Student: The target is V-type ATP synthase subunit E: MSNLKNIVNSIIEDANQEANRIIEDARTKAQAEKQECMDRLTRENQAFDARKPVLEAQIRDRVQTGAEREARNLVLTAKQEAVDRAFNLAKEELTKMGGVQYKKVLDRFLKKVTKSPDLVVEIPKNRNYESSEFTVIKVDDLRSGFRINRGGIRENFDFDQVVDGLRSSLDTEVVQLIAER

The starting minibinder is: MIEELEDELDALLVRLIANLVILRLMADDDDDDGDDEELREIVEENFDRFSELWEELQERQRRER

Folding the sequences together gives this model.
């Protein structure tokens, strides 16, 4: 009994130590990247100050500067459409999720749900899910994911909405990588 | 061909997004049963492969004028 608990505690401590190391490495890397960015900006500002008289003459040509800005905006807009397409295609792929995986996701999610007598799980018509703990109904207005209905108050875990939430939280690096195509 | 590389990058991005959604819905800090860990490994492999192909695409675009 105590030997097993010591082995389990050792495994947990090793995992915590590795997690802490990963976090500290990421913090160190982020700090170094931040410092490098600040150093680069300082050097660019100093270089700009040295070239300022020449650049002022160039910047006064507003027509050319305006055309360059419009061209850059057009390129950025076109590449943003490719990012939009990728997220929309991901929504479509999630509608094709296999039944075994759908059941796993819903099982895992429902372990965290506080049970109540008026709780109903709403799923798409093309899905099958049976539970002895929850009332499950199929609905017409859900193409993927699921909803939790508690006496008329719906909590929506529609995969389309989860994808939209991820988009706002995904690193701008992914968006920038697509835009550089 | 650059077009084929772009198609592969799109497919990897779509899979990455879809797998992140699944991971977000399944994730539980108190439940470490290996299914989450396997999916996390797949996501990391997809991200590494995306980064590799992205660098190759940038190199080919530089060489094509």
């Amino acid at each position: 009994m105590s030997n097993l608990k010591n082995i389990v505690n050792s495994i947990i401590e090793d995992a915590n130590q590795e997690a802490n190391r990963i976090i500290e490495d990421a913090r160190t890397k982020a700090q170094a990247e931040k410092q490098e960015c600040m150093d680069r900006l300082t050097r660019e500002n100093q270089a700009f100050d040295a070239r300022k008289p020449v650049l002022e003459a160039q910047i006064r040509d507003r027509v050319q500067t305006g055309a360059e800005r419009e061209a850059r905006n057009l390129v950025l807009t076109a590449k943003q459409e490719a990012v939009d397409r990728a997220f929309n295609l991901a929504k479509e792929e999630l509608t094709k999720m296999g039944g075994v995986q759908y059941k796993k996701v819903l099982d895992r999610f429902l372990k965290k749900v506080t049970k109540s007598p008026d709780l109903v799980v709403e799923i798409p018509k093309n899905r099958n899910y049976e539970s002895s703990e929850f009332t499950v109904i199929k609905v017409d207005d859900l193409r993927s994911g699921f909803r939790i209905n508690r006496g008329g108050i719906r909590e929506n875990f529609d995969f389309d909405q989860v994808v939209d939430g991820l988009r706002s939280s995904l690193d701008t690096e992914v968006v920038q990588l697509i835009a550089e195509r | 061909m650059i077009e084929e590389l772009e198609d592969e990058l799109d497919a990897l991005l779509v899979r990455l997004i879809a797998n992140l959604v699944i991971l977000r819905l399944m994730a539980d800090d108190d439940d470490d049963d290996g299914d989450d860990e396997e999916l996390r490994e797949i996501v990391e492999e997809n991200f590494d492969r995306f980064s590799e192909l992205w660098e190759e695409l940038q190199e080919r675009q530089r060489r094509e004028r």

How does it sit?

Tutor: Its first helix lays Leu13, Ile17, Val21 and Leu25 along a hydrophobic target surface including Ala86, Ala90, Leu94 and Phe159. An acidic stretch meets target Lys104 and Arg108, and the second helix reaches target Leu177 to Arg181. Every structure and outcome here is computed; none is measured.

Student: Binder Ile22 touches target Leu94 and Met97, Ala27's backbone bonds to target Lys112, and Trp54 covers the target's end. Does Ile22Tyr+Ala27Trp+Trp54Thr impair binding?

Tutor: Yes, predicted binding is impaired. No reliable pose emerges, so contacts cannot explain it.

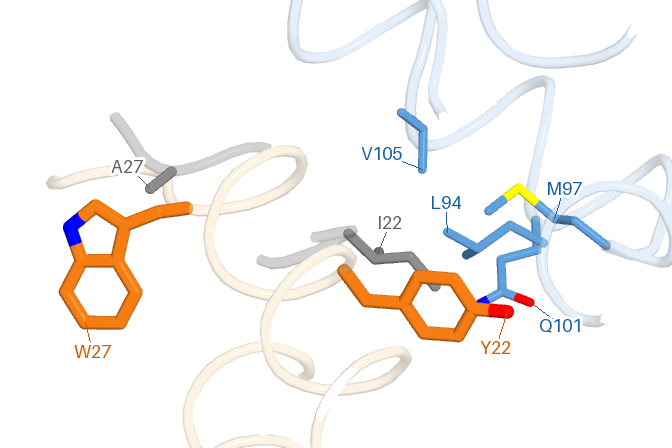
Ile22Tyr+Ala27Trp near target Leu94, Met97 and Val105, with old side chains gray, new ones orange and target residues blue. Dashes in these pictures mark polar contacts in a single prediction; some don't hold up in repeat predictions, and the text doesn't count them.

Student: Binder Asp10 pairs with target Arg181, and Leu25 touches target Val105 and Phe159. Does Asp10Ser+Leu25Tyr+Trp54Lys retain less affinity than the start?

Tutor: Yes, it is predicted to retain less. Its placement is uncertain, and no single substitution can be blamed.

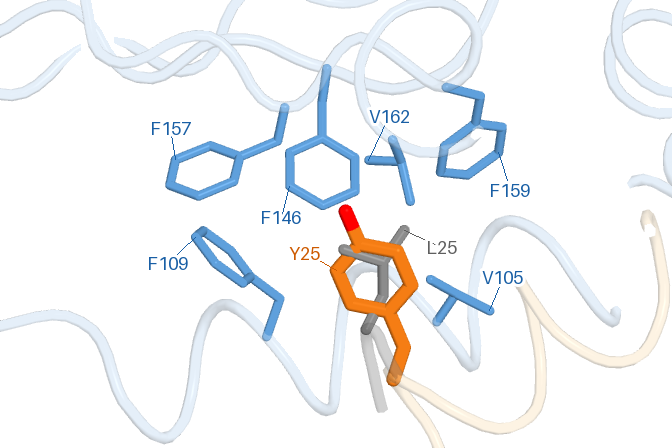
Leu25Tyr among target Val105, Phe109, Phe146, Phe157 and Phe159.

Student: Binder Val21 meets target Leu94, Val162, Val163 and Leu166, and Gln58 meets target Glu180. Will Val21Thr+Gln58Arg engage the target more strongly?

Tutor: Yes, more strongly in the model, making it the incumbent, our best so far. Thr21 keeps those neighbors except Leu166, while Arg58 has no stable partner. Threonine's valine-like shape probably preserves the fit, but the contacts don't explain the gain.

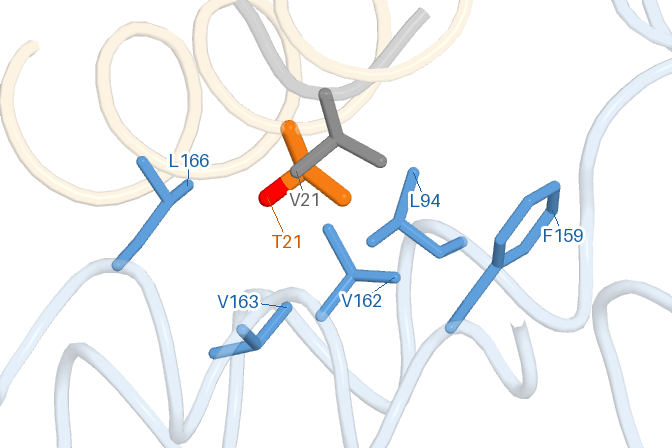
Val21Thr beside target Leu94, Val162, Val163 and Leu166.

Student: Asp33, in the binder's loop, forms a salt bridge with target Arg108. So if I introduce Asp33Ser, does binding go down?

Tutor: No, predicted binding holds steady, and the incumbent stays. Ser33 hydrogen-bonds to the same arginine, which may compensate, although binder Leu25 loses target Val105.

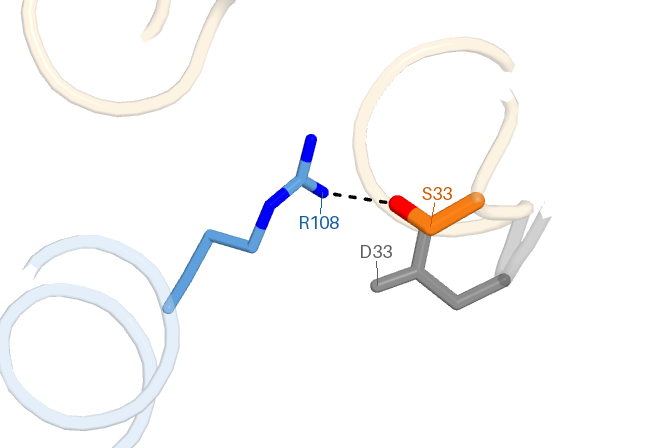
Asp33Ser by target Arg108, with the old binder laid onto the new pose.

Student: Binder Asp36 also pairs with target Arg108. Does Asp36Glu impair binding?

Tutor: No, modelled binding is left intact. The binder shifts, but the longer acid keeps the salt bridge, which may be enough. Asp36 stays.

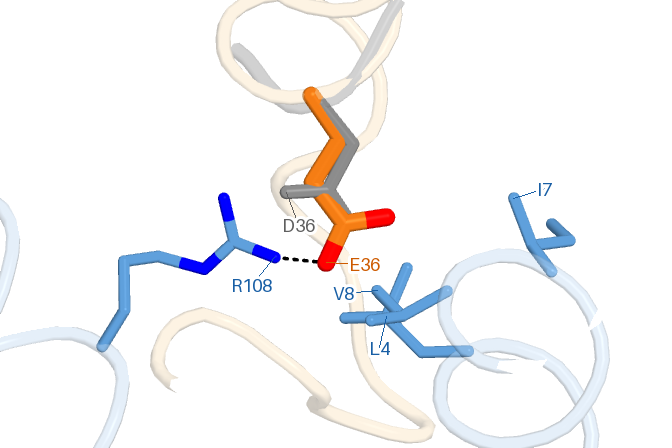
Asp36Glu with target Leu4, Ile7, Val8 and Arg108, the old binder laid onto the new pose.

Student: Binder Arg24 lies against target Val162 and Leu166 and hydrogen-bonds to Ser169; binder Met1 and Leu9 have no lasting contacts. Does Met1Gly+Leu9Gln+Arg24Gln retain less affinity than the incumbent?

Tutor: No, predicted affinity is about the same, and the variant isn't kept. Gly1 and Gln9 stay free, and Gln24 only grazes the target. In the shifted pose, binder Asp33 pairs with target Lys111, perhaps offsetting the lost hydrogen bond.

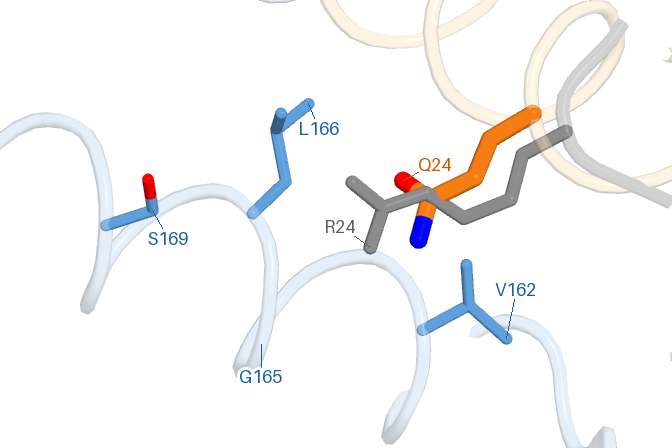
Arg24Gln near target Val162, Leu166 and Ser169.

Student: Will Arg24His+Asp33Tyr+Leu57Lys engage more strongly? It replaces that arginine, the loop acid and a leucine currently off the interface.

Tutor: No, less strongly, by prediction. The pose moves, His24 and Lys57 merely brush target Val162 and Arg181, and Tyr33 finds no partner. Losing the Arg108 salt bridge without a replacement may contribute.

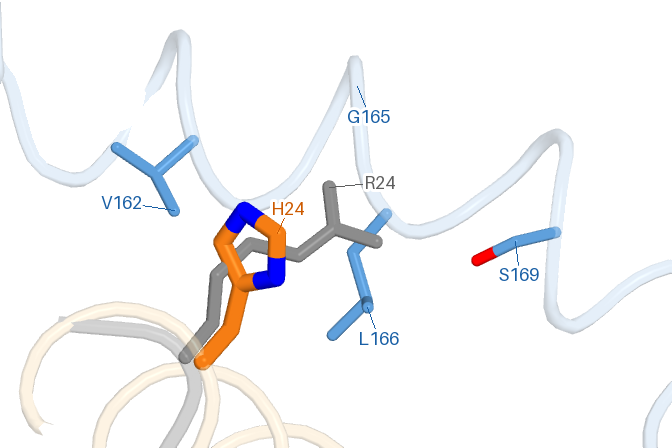
Arg24His near target Val162, Leu166 and Ser169.

Student: Binder Asp28 pairs with target Arg108 and touches Lys112, while binder Asp10 now lacks a steady partner. If I introduce Asp10Tyr+Arg24Asn+Asp28Glu, does binding go down?

Tutor: Yes, predicted binding drops sharply. Without a trustworthy pose, the cause stays open.

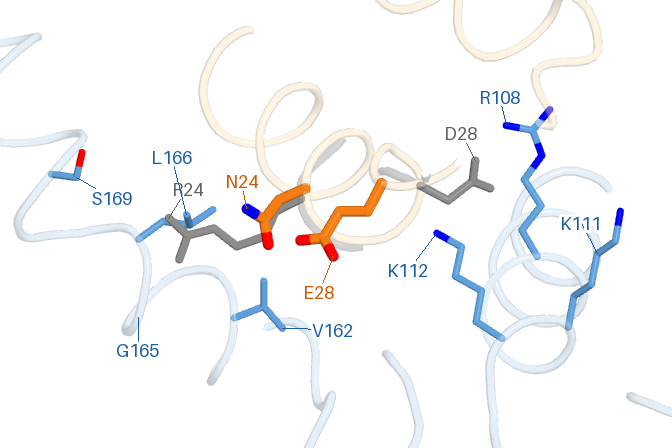
Arg24Asn+Asp28Glu near target Arg108, Lys112, Val162 and Leu166.

Student: Binder Val14 touches target Ala86, Leu89 and Ala90; the incumbent's Leu9 and Trp54 hold nothing steadily. Does Leu9Gln+Val14Thr+Trp54Ser impair binding?

Tutor: No, it improves predicted binding and becomes the incumbent. Gln9 grazes target Arg181, Thr14 keeps target Leu89 and Ala90, and Ser54 stays free. Polar groups may suit these interface margins, but no substitution is isolated.

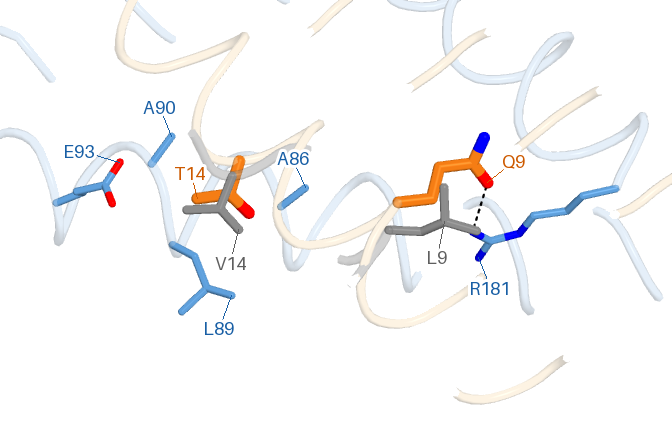
Val14Thr+Leu9Gln with target Ala86, Leu89, Ala90 and Arg181.

Student: Binder Leu13 rests on target Ala86, while Leu20 and Asp36 now skim target Leu166 and Arg108. Does Leu13Met+Leu20Met+Asp36Lys retain less affinity?

Tutor: Yes, it retains less in the model. The methionines add packing against target Val83 and Leu166, but the binder shifts: Leu25 loses target Phe109 and Lys112, and Met26 loses target Val105. Lys36 may also be repelled by target Arg108.

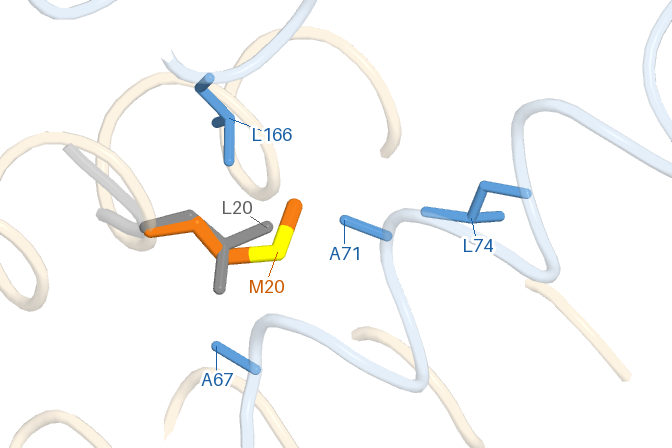
Leu20Met with target Ala67, Ala71, Leu74 and Leu166, the old binder laid onto the new pose.

Student: Binder Leu25 now nestles among target Val105, Phe109, Phe157, Phe159 and Val162, its backbone bonded to Lys112. Will Leu25Tyr alone engage more strongly?

Tutor: No, far less strongly, the prediction says. Tyr25 adds target Phe146 and a hydrogen bond to Phe157's backbone, yet the pose moves and binder residues 25 and 27 lose their backbone bonds to target Lys112. The pocket probably cannot take a larger, polar-tipped ring without displacing the binder.

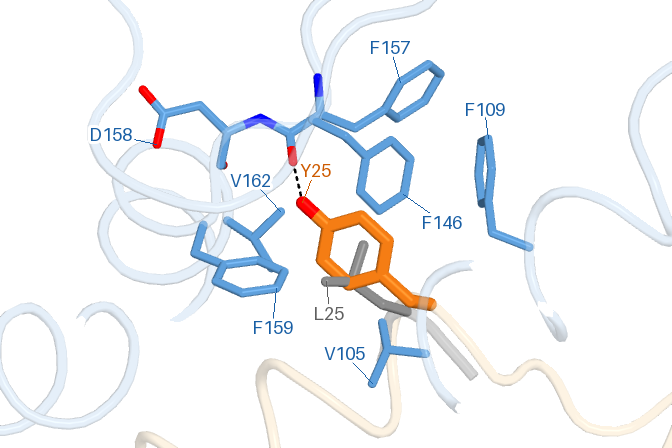
Leu25Tyr among target Phe109, Phe146, Phe157 and Phe159.

Student: Binder Met26 touches target Val105 and Arg108, and Gln61 skims target Glu180 and Arg181. Does Leu25Tyr+Met26Asp+Gln61Tyr impair binding?

Tutor: Yes, predicted binding is greatly impaired. Tyr61 lies against target Arg181, but Asp26 loses target Val105 and the backbone bond to Arg108. The pose shifts and the Lys112 bonds vanish again, so Tyr25 could account for the damage by itself.

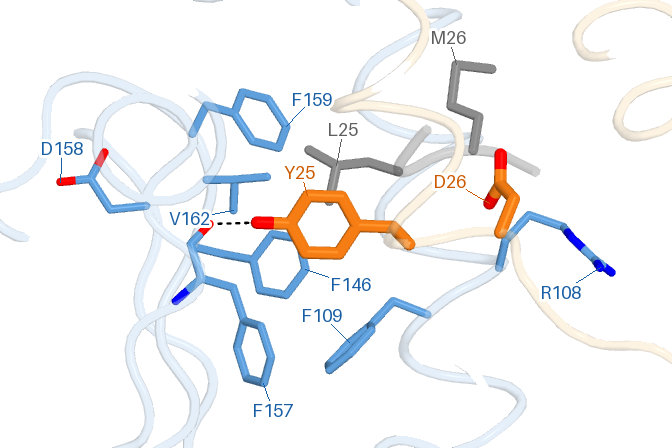
Leu25Tyr+Met26Asp near target Arg108, Phe109, Phe157 and Phe159.

Student: Binder Asp10 is again paired with target Arg181, and Glu44 is free. Does Asp10Ile+Glu44Gln retain less affinity?

Tutor: Yes, its computed affinity is lower. The binder repositions, with Ile10 against target Ala86 and Gln44 brushing target Ile178. The new packing apparently doesn't repay the lost salt bridge.

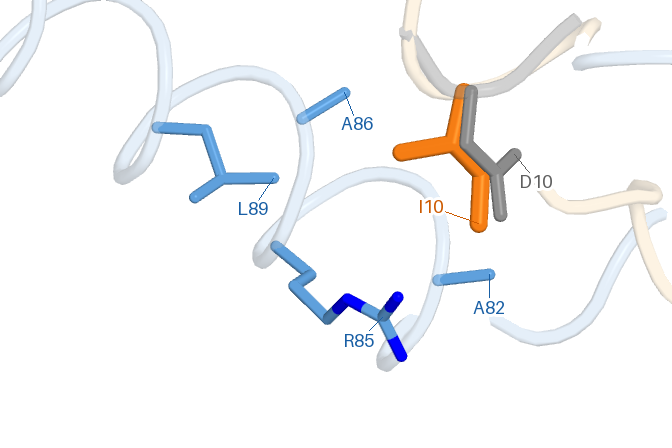
Asp10Ile near target Arg85, Ala86 and Leu89, with the old binder laid onto the new pose.

Student: Binder Leu20 only just reaches target Leu166. Will Leu20Glu engage more strongly?

Tutor: Yes, more strongly in the prediction, and it becomes the incumbent. Glu20 settles against Leu166. Binder Leu13, Ile17 and Phe50 gain target Val83, Val163 and Val174 respectively, though Leu25 loses target Val162. Glutamate's carbon stem can plausibly pack while its charge stays in water.

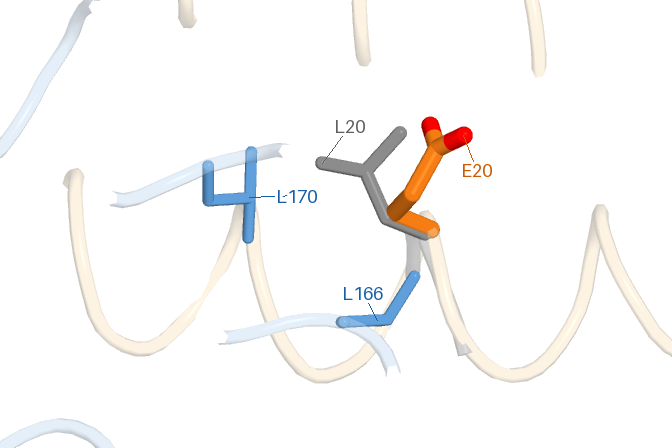
Leu20Glu beside target Leu166 and Leu170.

Student: Binder Glu6 touches target Arg181, while Ser54 and Gln61 skim the same end of the target. If I introduce Glu6Arg+Ser54Trp+Gln61Arg, does binding go down?

Tutor: Yes, modelled binding drops steeply, leaving no dependable pose. Charge repulsion at position 6 or bulk at 54 could matter, but those are guesses.

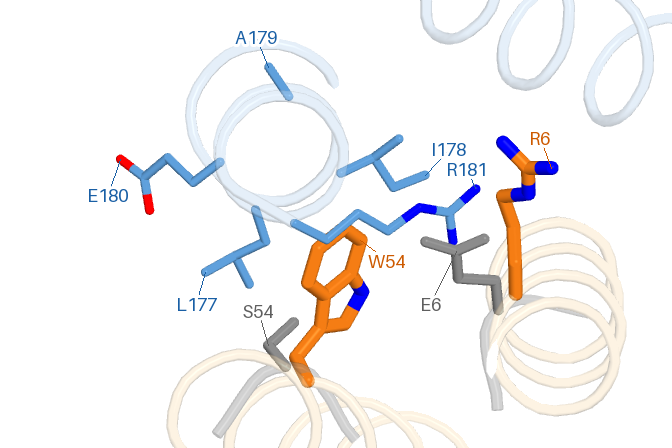
Ser54Trp+Glu6Arg near target Leu177 to Arg181, with the variant laid onto the earlier design's pose.

Student: Binder Ala18 touches target Leu94, and Arg24 touches target Leu166. Does Ala18Ile+Arg24Gln+Gln61Arg impair binding?

Tutor: No, predicted binding improves, and this becomes the incumbent. Ile18 spans target Ala90, Glu93 and Leu94, while binder Ile22 gives up Leu94. Arg61 lies along target Arg181, and Gln24 makes only glancing contacts. Isoleucine may fill space alanine left empty, though the credit belongs to the set.

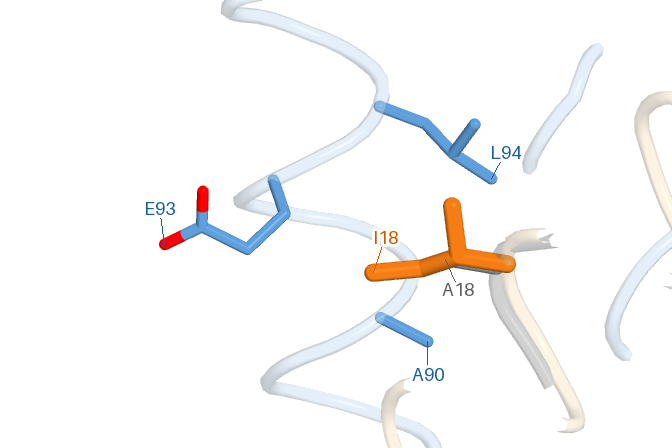
Ala18Ile against target Ala90, Glu93 and Leu94.

Student: Binder Leu57 now rests against target Arg181. Does Leu57Val retain less affinity?

Tutor: Yes, it is expected to retain less. Val57 still touches Arg181, and some contacts appear elsewhere, but binder Asp28 loses its salt bridge to target Arg108 and Phe47 loses target Val174. Shorter, beta-branched valine may support the second helix less well.

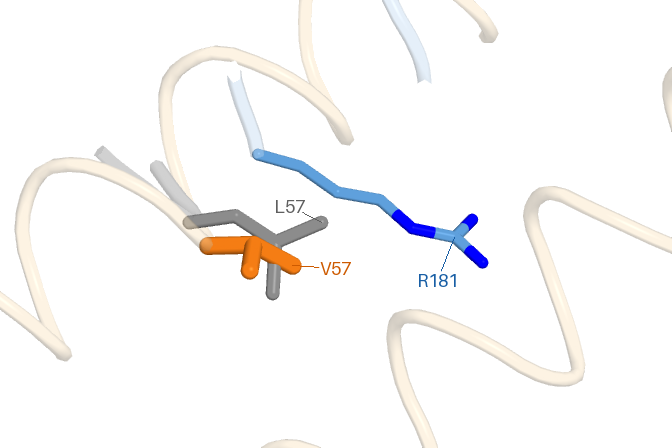
Leu57Val beside target Arg181.

Student: Which design comes out best overall?

Tutor: The one carrying Leu9Gln+Val14Thr+Ala18Ile+Leu20Glu+Val21Thr+Arg24Gln+Trp54Ser+Gln58Arg+Gln61Arg. It is predicted to bind far better than the start, with a confidently modelled interface. Its sequence is: MIEELEDEQDALLTRLIINETILQLMADDDDDDGDDEELREIVEENFDRFSELSEELRERRRRER

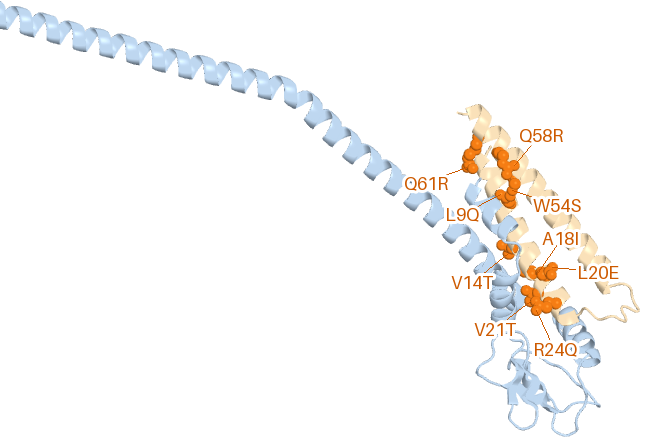
The final complex, with the target pale blue, the binder pale orange and side chains that differ from the start as orange spheres.

Student: So what does this target want from a binder?

Tutor: The predictions favor an aliphatic ridge on the first helix: Leu13, Ile17 and Ile18 across the target surface from Val83 to Leu94, Leu25 in the target's phenylalanine pocket, and Met26 on target Val105. Small threonines fit at binder positions 14 and 21, and glutamate suits position 20.

They also favor acids facing the target's basic residues: binder Asp10 at target Arg181, and binder Asp28, Asp32, Asp35 and Asp36 around target Lys104, Arg108 and Lys111. On the second helix, Phe47, Phe50 and Leu57 cover the target from Val174 to Arg181.

They disfavor valine at 57 and especially tyrosine at 25. Removing the acid at 10 or reversing the charge at 6 or 36 also looks risky, though those changes appear only in combinations. Extra contacts are no guarantee of better predicted binding when they cost the binder its backbone bonds to target Lys112.